A tyrosine stands out on a strand near the N-terminus of the target, a DUF2190 domain-containing protein from Nostocales. The starting design, an 88-residue minibinder, paired its fourth strand with this strand and laid its sheet against neighbouring, largely nonpolar residues. Every structure and every effect on binding described here was computed rather than measured.

Target sequence: MQNVTYNTVLYRFIASSNLDGSIVNLITAVDIPEGAVVAINSSGLAILCTASLEPVGVARYSRKAGTSLAVDSDCIIENKGTSLALTPGTVVYAGAAGIVAGTGTKKVGIALTANKVKISV

Starting binder and first parent sequence: DEEIIKELKRILKVLENGEEVPYEEDPNMEIYKSKNGTLYFDRKADKIYLLISLSDDEIERYAFTAESLEEAREAIEEMIEEYKEELQ

In silico complex, binder last:
């Protein structure tokens, strides 16, 4: 067997504060899955965030490229895929391809459980 | 079962068929696009992320720890063969 691990990535949007200004609508440049961390490219379009880009929030639902997406900066997501193994109470960061990570530089929120994140961007 | 094999075959098509496109926002990321899906390869972290759109609102996502696309493809091929043997 190859020394390759195989994981599913399945984020669900659980809840939102729905505060004024915490939700923005952006046209997508790429396909964006529900709960993915979103950044904005130089043309003003939504893309998947990375460890080096400034996060705007998370996708409230999945959208295909070229469509309108609600991006939420004050909400809760939960991973239903392979465990993220986050430590509750610690800072969560943006990772590659719209994932969240337990280490990094661009904060996206705080871990509520090993797999649930309070997003505050 | 048969559904797991179908899933693995969808993954394999993306690993095999993507054409590299520029990703100027992060120089450590490679992006490969095909009609079967989109692949993001983080060379610095040895991680591959696949997105497969099944419908307008259903996007499957997978992640691999792999040093190369070839390593990931070989691992998926092995898994497919293992599951085929279990169906006997």
């Amino acid at each position: 067997m190859q020394n390759v691990t195989y994981n599913t990535v399945l984020y669900r949007f659980i809840a939102s504060s729905n505060l004024d200004g915490s939700i923005v609508n952006l046209i997508t440049a790429v396909d964006i899955p529900e709960g993915a961390v979103v950044a904005i490219n130089s043309s003003g379009l939504a893309i998947l965030c990375t460890a080096s880009l400034e996060p705007v929030g998370v996708a409230r639902y999945s959208r295909k490229a070229g469509t309108s997406l609600a991006v939420d900066s004050d909400c809760i997501i939960e991973n239903k895929g392979t465990s993220l193994a986050l430590t509750p109470g610690t800072v969560v960061y943006a990772g590659a391809a719209g994932i969240v990570a337990g280490t990094g530089t661009k904060k996206v929120g705080i871990a509520l459980t090993a797999n649930k994140v309070k997003i505050s961007v | 079962d048969e559904e797991i094999i179908k899933e693995l075959k969808r993954i394999l098509k993306v690993l095999e068929n993507g054409e590299e496109v520029p990703y100027e926002e992060d120089p450590n990321m490679e992006i490969y696009k095909s009609k079967n899906g989109t692949l993001y390869f983080d060379r610095k972290a040895d991680k591959i992320y696949l997105l497969i759109s099944l419908s307008d609102d259903e996007i499957e996502r997978y992640a691999f720890t792999a040093e190369s696309l070839e390593e990931a493809r070989e691992a998926i091929e092995e898994m497919i063969e293992e599951y085929k043997e279990e169906l006997q």

## Trial 1: L51Y+R61I

Binder Leu51 rested on target Pro33 and Leu48, while binder Arg61 touched target Val9 and Pro33 and hydrogen-bonded to the target backbone at Ala97. With L51Y+R61I, computed binding went down. Tyr51 took over the Ala97 bond and Ile61 kept the backbone pairing with Val9, but neither covered Pro33, a possible reason for the decline.

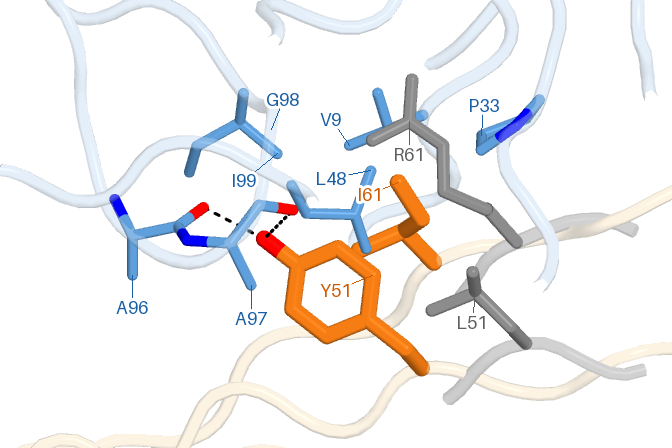
L51Y+R61I near target Val9, Pro33, Leu48 and Ala97, with old side chains gray, new ones orange and target residues blue. Throughout, dashed lines are the polar contacts of just the one model drawn; only those that persist from model to model count as bonds in the text.

## Trial 2: I11L+E82N

I11L+E82N altered two helical binder residues, Ile11 and Glu82, which grazed target Tyr6 and Met1, respectively. The pair was predicted to be neutral. Neither replacement made a lasting contact, suggesting that these marginal interactions mattered little.

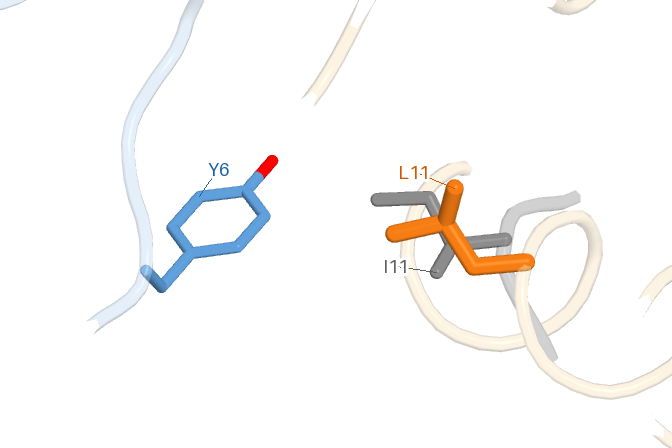
I11L beside target Tyr6.

## Trial 3: M29K+L51M

Binder Met29 lay against target Ala96, and binder Leu51 against target Pro33 and Leu48. M29K+L51M ranked far lower, and the binder could not be placed reliably. A charge beside a nonpolar patch or a more flexible chain at position 51 might have been responsible.

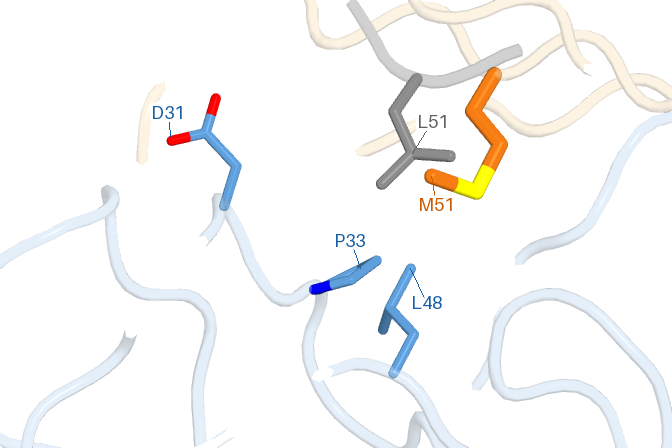
L51M, overlaid on the parent's pose, with target Asp31, Pro33 and Leu48.

## Trial 4: R61I+E82D

R61I+E82D replaced the binder arginine that reached target Val9, Pro33 and Ala97, and shortened the glutamate that brushed target Met1. The prediction was deleterious. Ile61 retained Val9 and Pro33, but its hydrocarbon side chain could not hydrogen-bond to Ala97, which probably explained the loss.

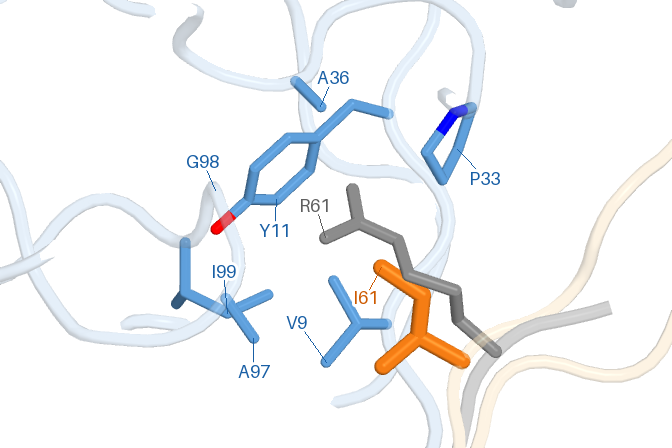
R61I among target Val9, Pro33, Ala97 and Ile99.

## Trial 5: Y62I+F64L

On the binder's fourth strand, Tyr62 touched target Tyr6 and Thr8, and its neighbour Phe64 touched target Val4 and Tyr6. Y62I+F64L left computed binding about level. Both replacements contacted only Tyr6, so aliphatic packing there appeared sufficient. The parent sequence remained the starting design.

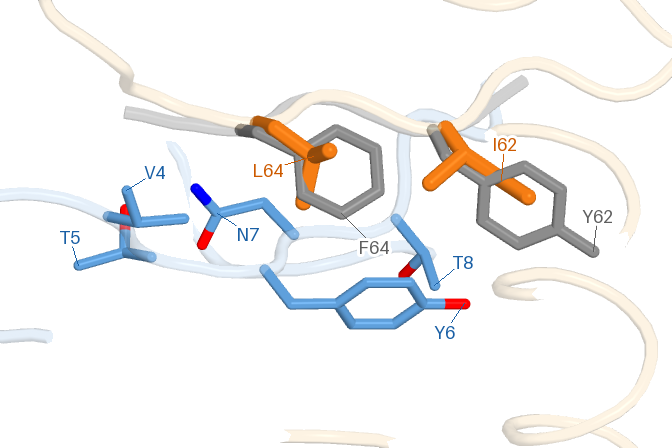
Y62I+F64L facing target Val4, Tyr6 and Thr8.

## Trial 6: R61Y+E78Q

R61Y+E78Q changed binder Arg61, which bridged target Val9, Pro33 and Ala97, and binder Glu78, which skimmed target Met1 and Gln2. The variant ranked higher and became the parent sequence. Tyr61 preserved the arginine's contacts and added target Ile99, whereas Gln78 had no stable partner. The tyrosine was the likelier contributor, since it offers both a ring for nonpolar packing and a hydroxyl for hydrogen bonding.

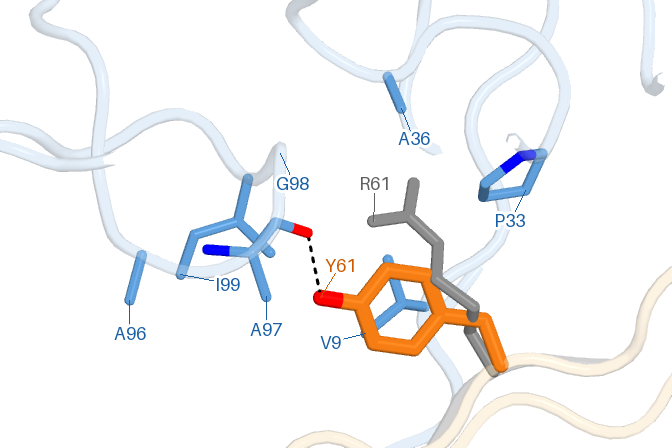
R61Y with target Val9, Pro33, Ala97 and Ile99.

## Trial 7: D26S+Y61I

Binder Asp26, in a loop, now only grazed target Thr50, while binder Tyr61 engaged target Val9, Pro33, Ala97 and Ile99. Computed binding went down sharply with D26S+Y61I. Ser26 had no steady contact, and Ile61 lost both Ile99 and the Ala97 bond, suggesting that isoleucine lacked the necessary reach and polar tip.

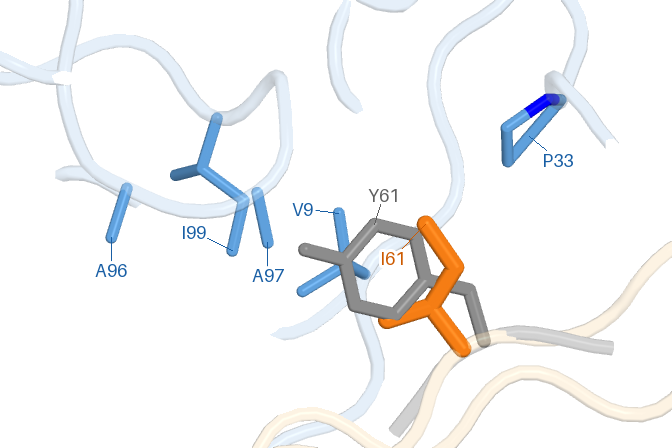
Y61I near target Val9, Pro33, Ala97 and Ile99.

## Trial 8: Y40D+E74S

Tyr40, on the binder's second strand, lay against target Leu48 and Ala97; binder Glu74 had no regular target partner. Y40D+E74S was predicted to be strongly deleterious and gave no dependable model of the complex. Exchanging a large ring for a short carboxylate beside nonpolar residues was the probable cause.

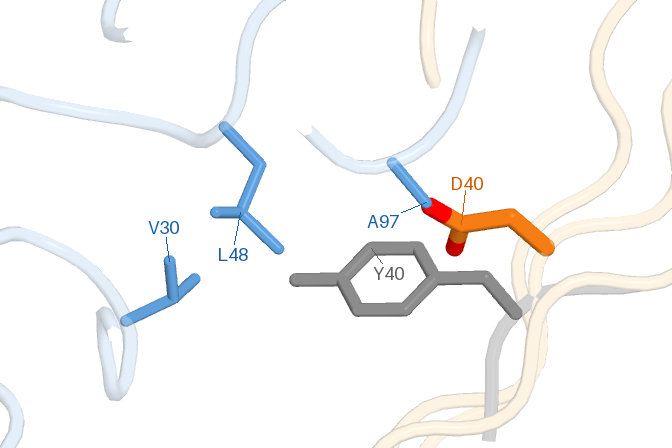
Y40D with target Val30, Leu48 and Ala97.

## Trial 9: D57G+Y61L

D57G+Y61L removed a binder loop aspartate that brushed target Ser62 and Arg63, along with the tyrosine spanning target Val9, Pro33, Ala97 and Ile99. It ranked lower. Gly57 still grazed Ser62, but Leu61 held only Val9, again implying that hydrophobicity alone was insufficient at position 61.

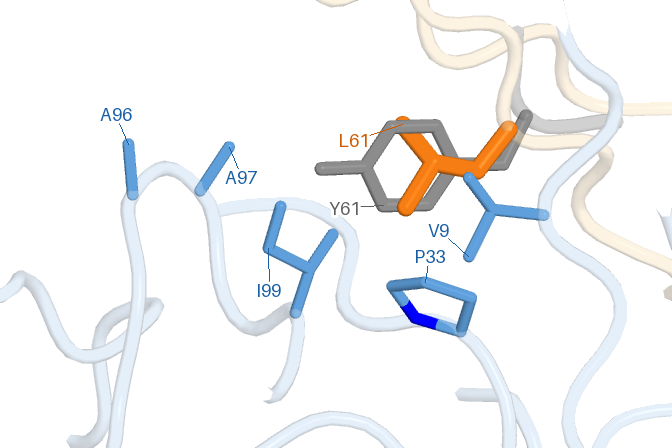
Y61L among target Val9, Pro33, Ala97 and Ile99.

## Trial 10: Y62D+E82A

Binder Tyr62 leaned on target Tyr6, and binder Glu82 made no persistent contact. Under Y62D+E82A, computed binding went down. Ala82 stayed unengaged, while Asp62 left Tyr6 and merely skimmed target Asn7 and Thr8. Since isoleucine had been tolerated here, lost nonpolar packing was a reasonable explanation.

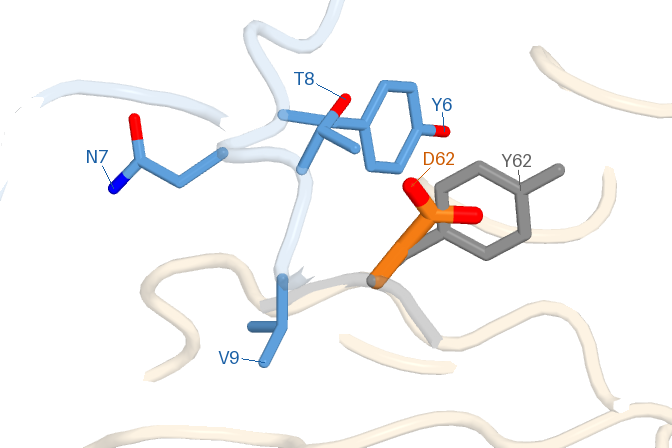
Y62D alongside target Tyr6, Asn7 and Thr8.

## Trial 11: Y40F+E74Q

Y40F+E74Q took the hydroxyl from binder Tyr40, which touched target Leu48 and Ala97, and the charge from the binder's unengaged Glu74. The variant ranked far lower. Phe40 kept Leu48 but lost Ala97, Gln74 grazed target Met1, and binder Leu51 parted from Leu48. The hydroxyl may have helped seat the sheet, although it showed no hydrogen bond to the target.

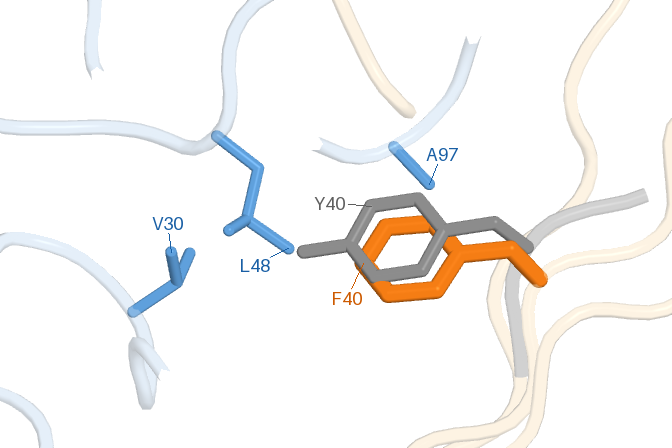
Y40F near target Val30, Leu48 and Ala97.

## Trial 12: E25V+Y49E

Binder Glu25 reached from a loop to target Asn41 and Ile47, and binder Tyr49, on the third strand, covered target Ala96, Ala97 and Ile99. E25V+Y49E sent computed binding steeply down, leaving the binder's placement uncertain. A carboxylate would suit that nonpolar patch poorly, though either mutation could have contributed.

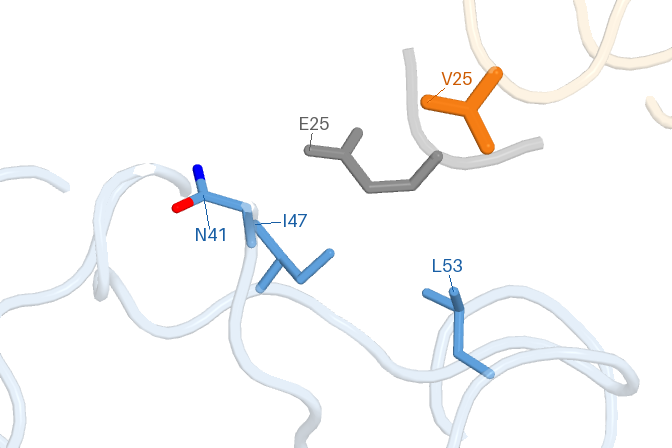
E25V, overlaid on the parent's pose, with target Asn41, Ile47 and Leu53.

## Trial 13: A63S+K84E

Binder Ala63 paired through its backbone with target Asn7, whereas binder Lys84, on the second helix, had no stable contact. A63S+K84E was predicted to be beneficial and was carried into the parent sequence. Ser63 kept the pairing and Glu84 remained unengaged, while binder Tyr40 and Tyr49 lost target Ala97 and Ile99, respectively. These contacts did not explain the gain.

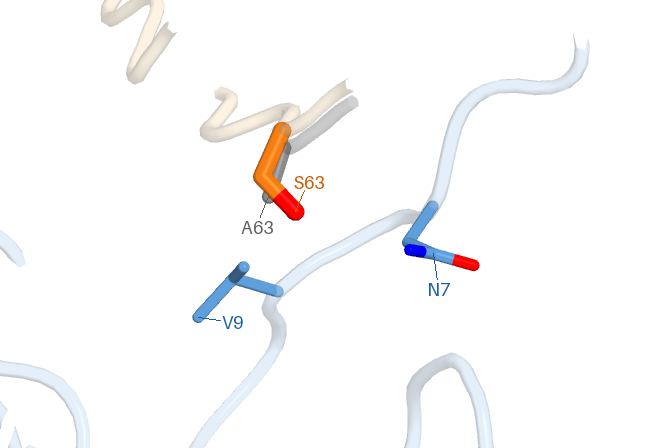
A63S opposite target Asn7 and Val9.

## Trial 14: Y23A+Y40F

The binder's loop residue Tyr23 lightly touched target Ile47, Leu48 and Thr50, and its Tyr40 rested on Leu48. Y23A+Y40F ranked lower. Ala23 made no lasting contact, Phe40 retained Leu48, and the binder's first helix gained contacts with target Tyr6. As in trial 11, binder Leu51 lost Leu48, hinting that Y40F disturbed nearby packing.

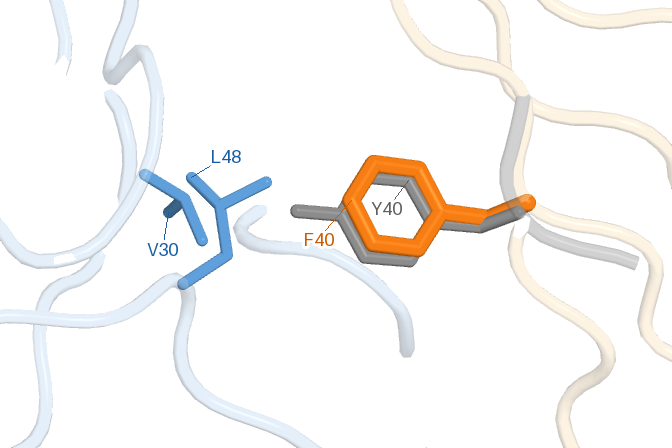
Y40F beside target Val30 and Leu48.

## Trial 15: T38L+Y62F

Thr38, on the binder's second strand, grazed target Asp31, and binder Tyr62 lay against target Tyr6. For T38L+Y62F the prediction was strongly deleterious. Leu38 met target Val30, and Phe62 kept Tyr6 while adding target Thr8. The contacts therefore offered no explanation, and neither mutation could be singled out.

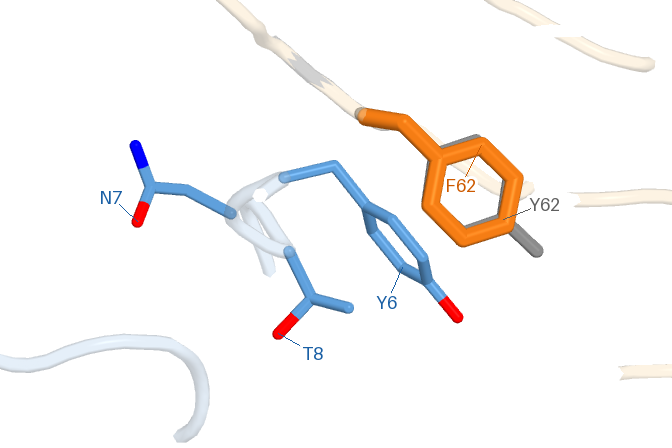
Y62F facing target Tyr6, Asn7 and Thr8.

## Trial 16: T65S+Y83F

In the parent sequence, binder Thr65 on the fourth strand had no steady partner, and binder Tyr83 on the second helix just reached target Tyr6. Computed binding went up with T65S+Y83F, and both mutations were retained. Ser65 and Phe83 reproduced that sparse pattern, so the source of the gain was unclear.

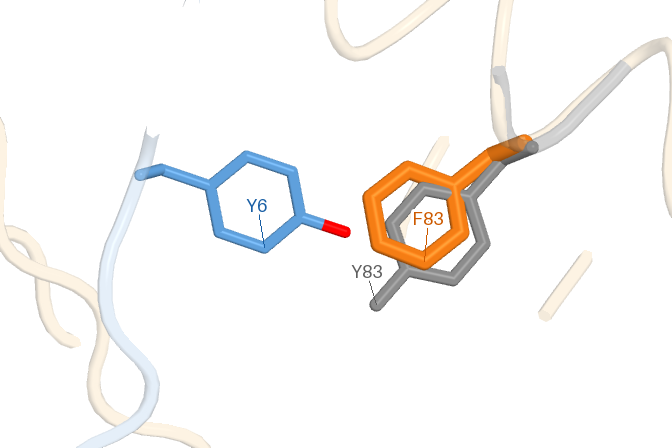
Y83F near target Tyr6.

## Trial 17: L51Q+S53E

On the binder's third strand, Leu51 covered target Pro33 and Leu48, and nearby Ser53 hydrogen-bonded to target Asp31. L51Q+S53E ranked lower. Gln51 kept only Pro33, while Glu53 reached target Lys64 but brought its negative charge close to Asp31. Repulsion and reduced nonpolar packing may both have contributed.

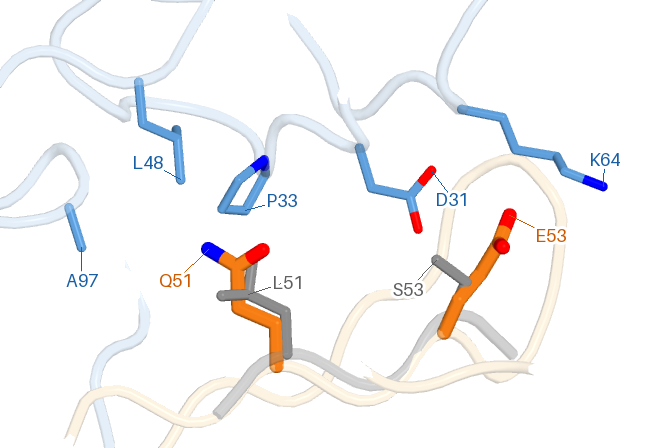
L51Q+S53E with target Asp31, Pro33, Leu48 and Lys64.

## The resulting design

The best design, from trial 16, carried R61Y+A63S+T65S+E78Q+Y83F+K84E. It ranked far higher than the starting design, and its interface was confidently predicted.

Final sequence: DEEIIKELKRILKVLENGEEVPYEEDPNMEIYKSKNGTLYFDRKADKIYLLISLSDDEIEYYSFSAESLEEAREAIEQMIEEFEEELQ

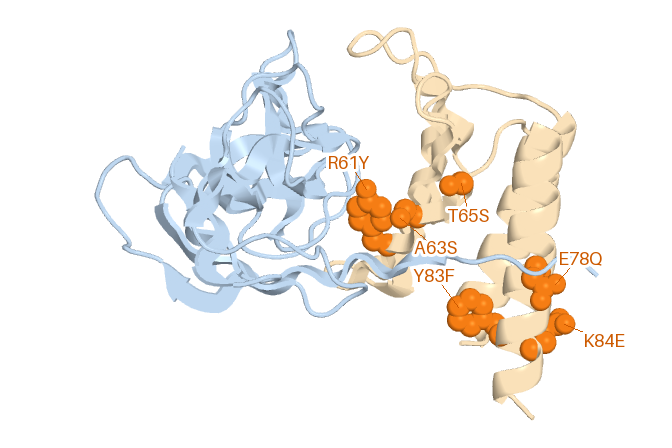
The final complex, with the target pale blue, the binder pale orange and side chains that differ from the start as orange spheres.

The predictions favored a binder whose backbone at positions 61 and 63 paired with target Val9 and Asn7. At binder position 61 they preferred tyrosine, which packed against target Val9, Pro33 and Ile99 while hydrogen-bonding to Ala97. Across the binder's sheet, they favored keeping Tyr40 on target Leu48, Tyr49 on target Ala96 and Ala97, Leu51 on target Pro33 and Leu48, and a small hydrogen-bond donor, Ser53, beside target Asp31. Binder positions 62 and 64 covered target Tyr6, where isoleucine and leucine served about as well as the original rings.

The predictions disfavored variants with aliphatic residues at binder position 61, phenylalanine at 40, replacements for Leu51, or acidic side chains at 40, 49, 53 or 62, as well as the pair T38L+Y62F. Because every trial combined two mutations, these preferences for individual positions remain inferences.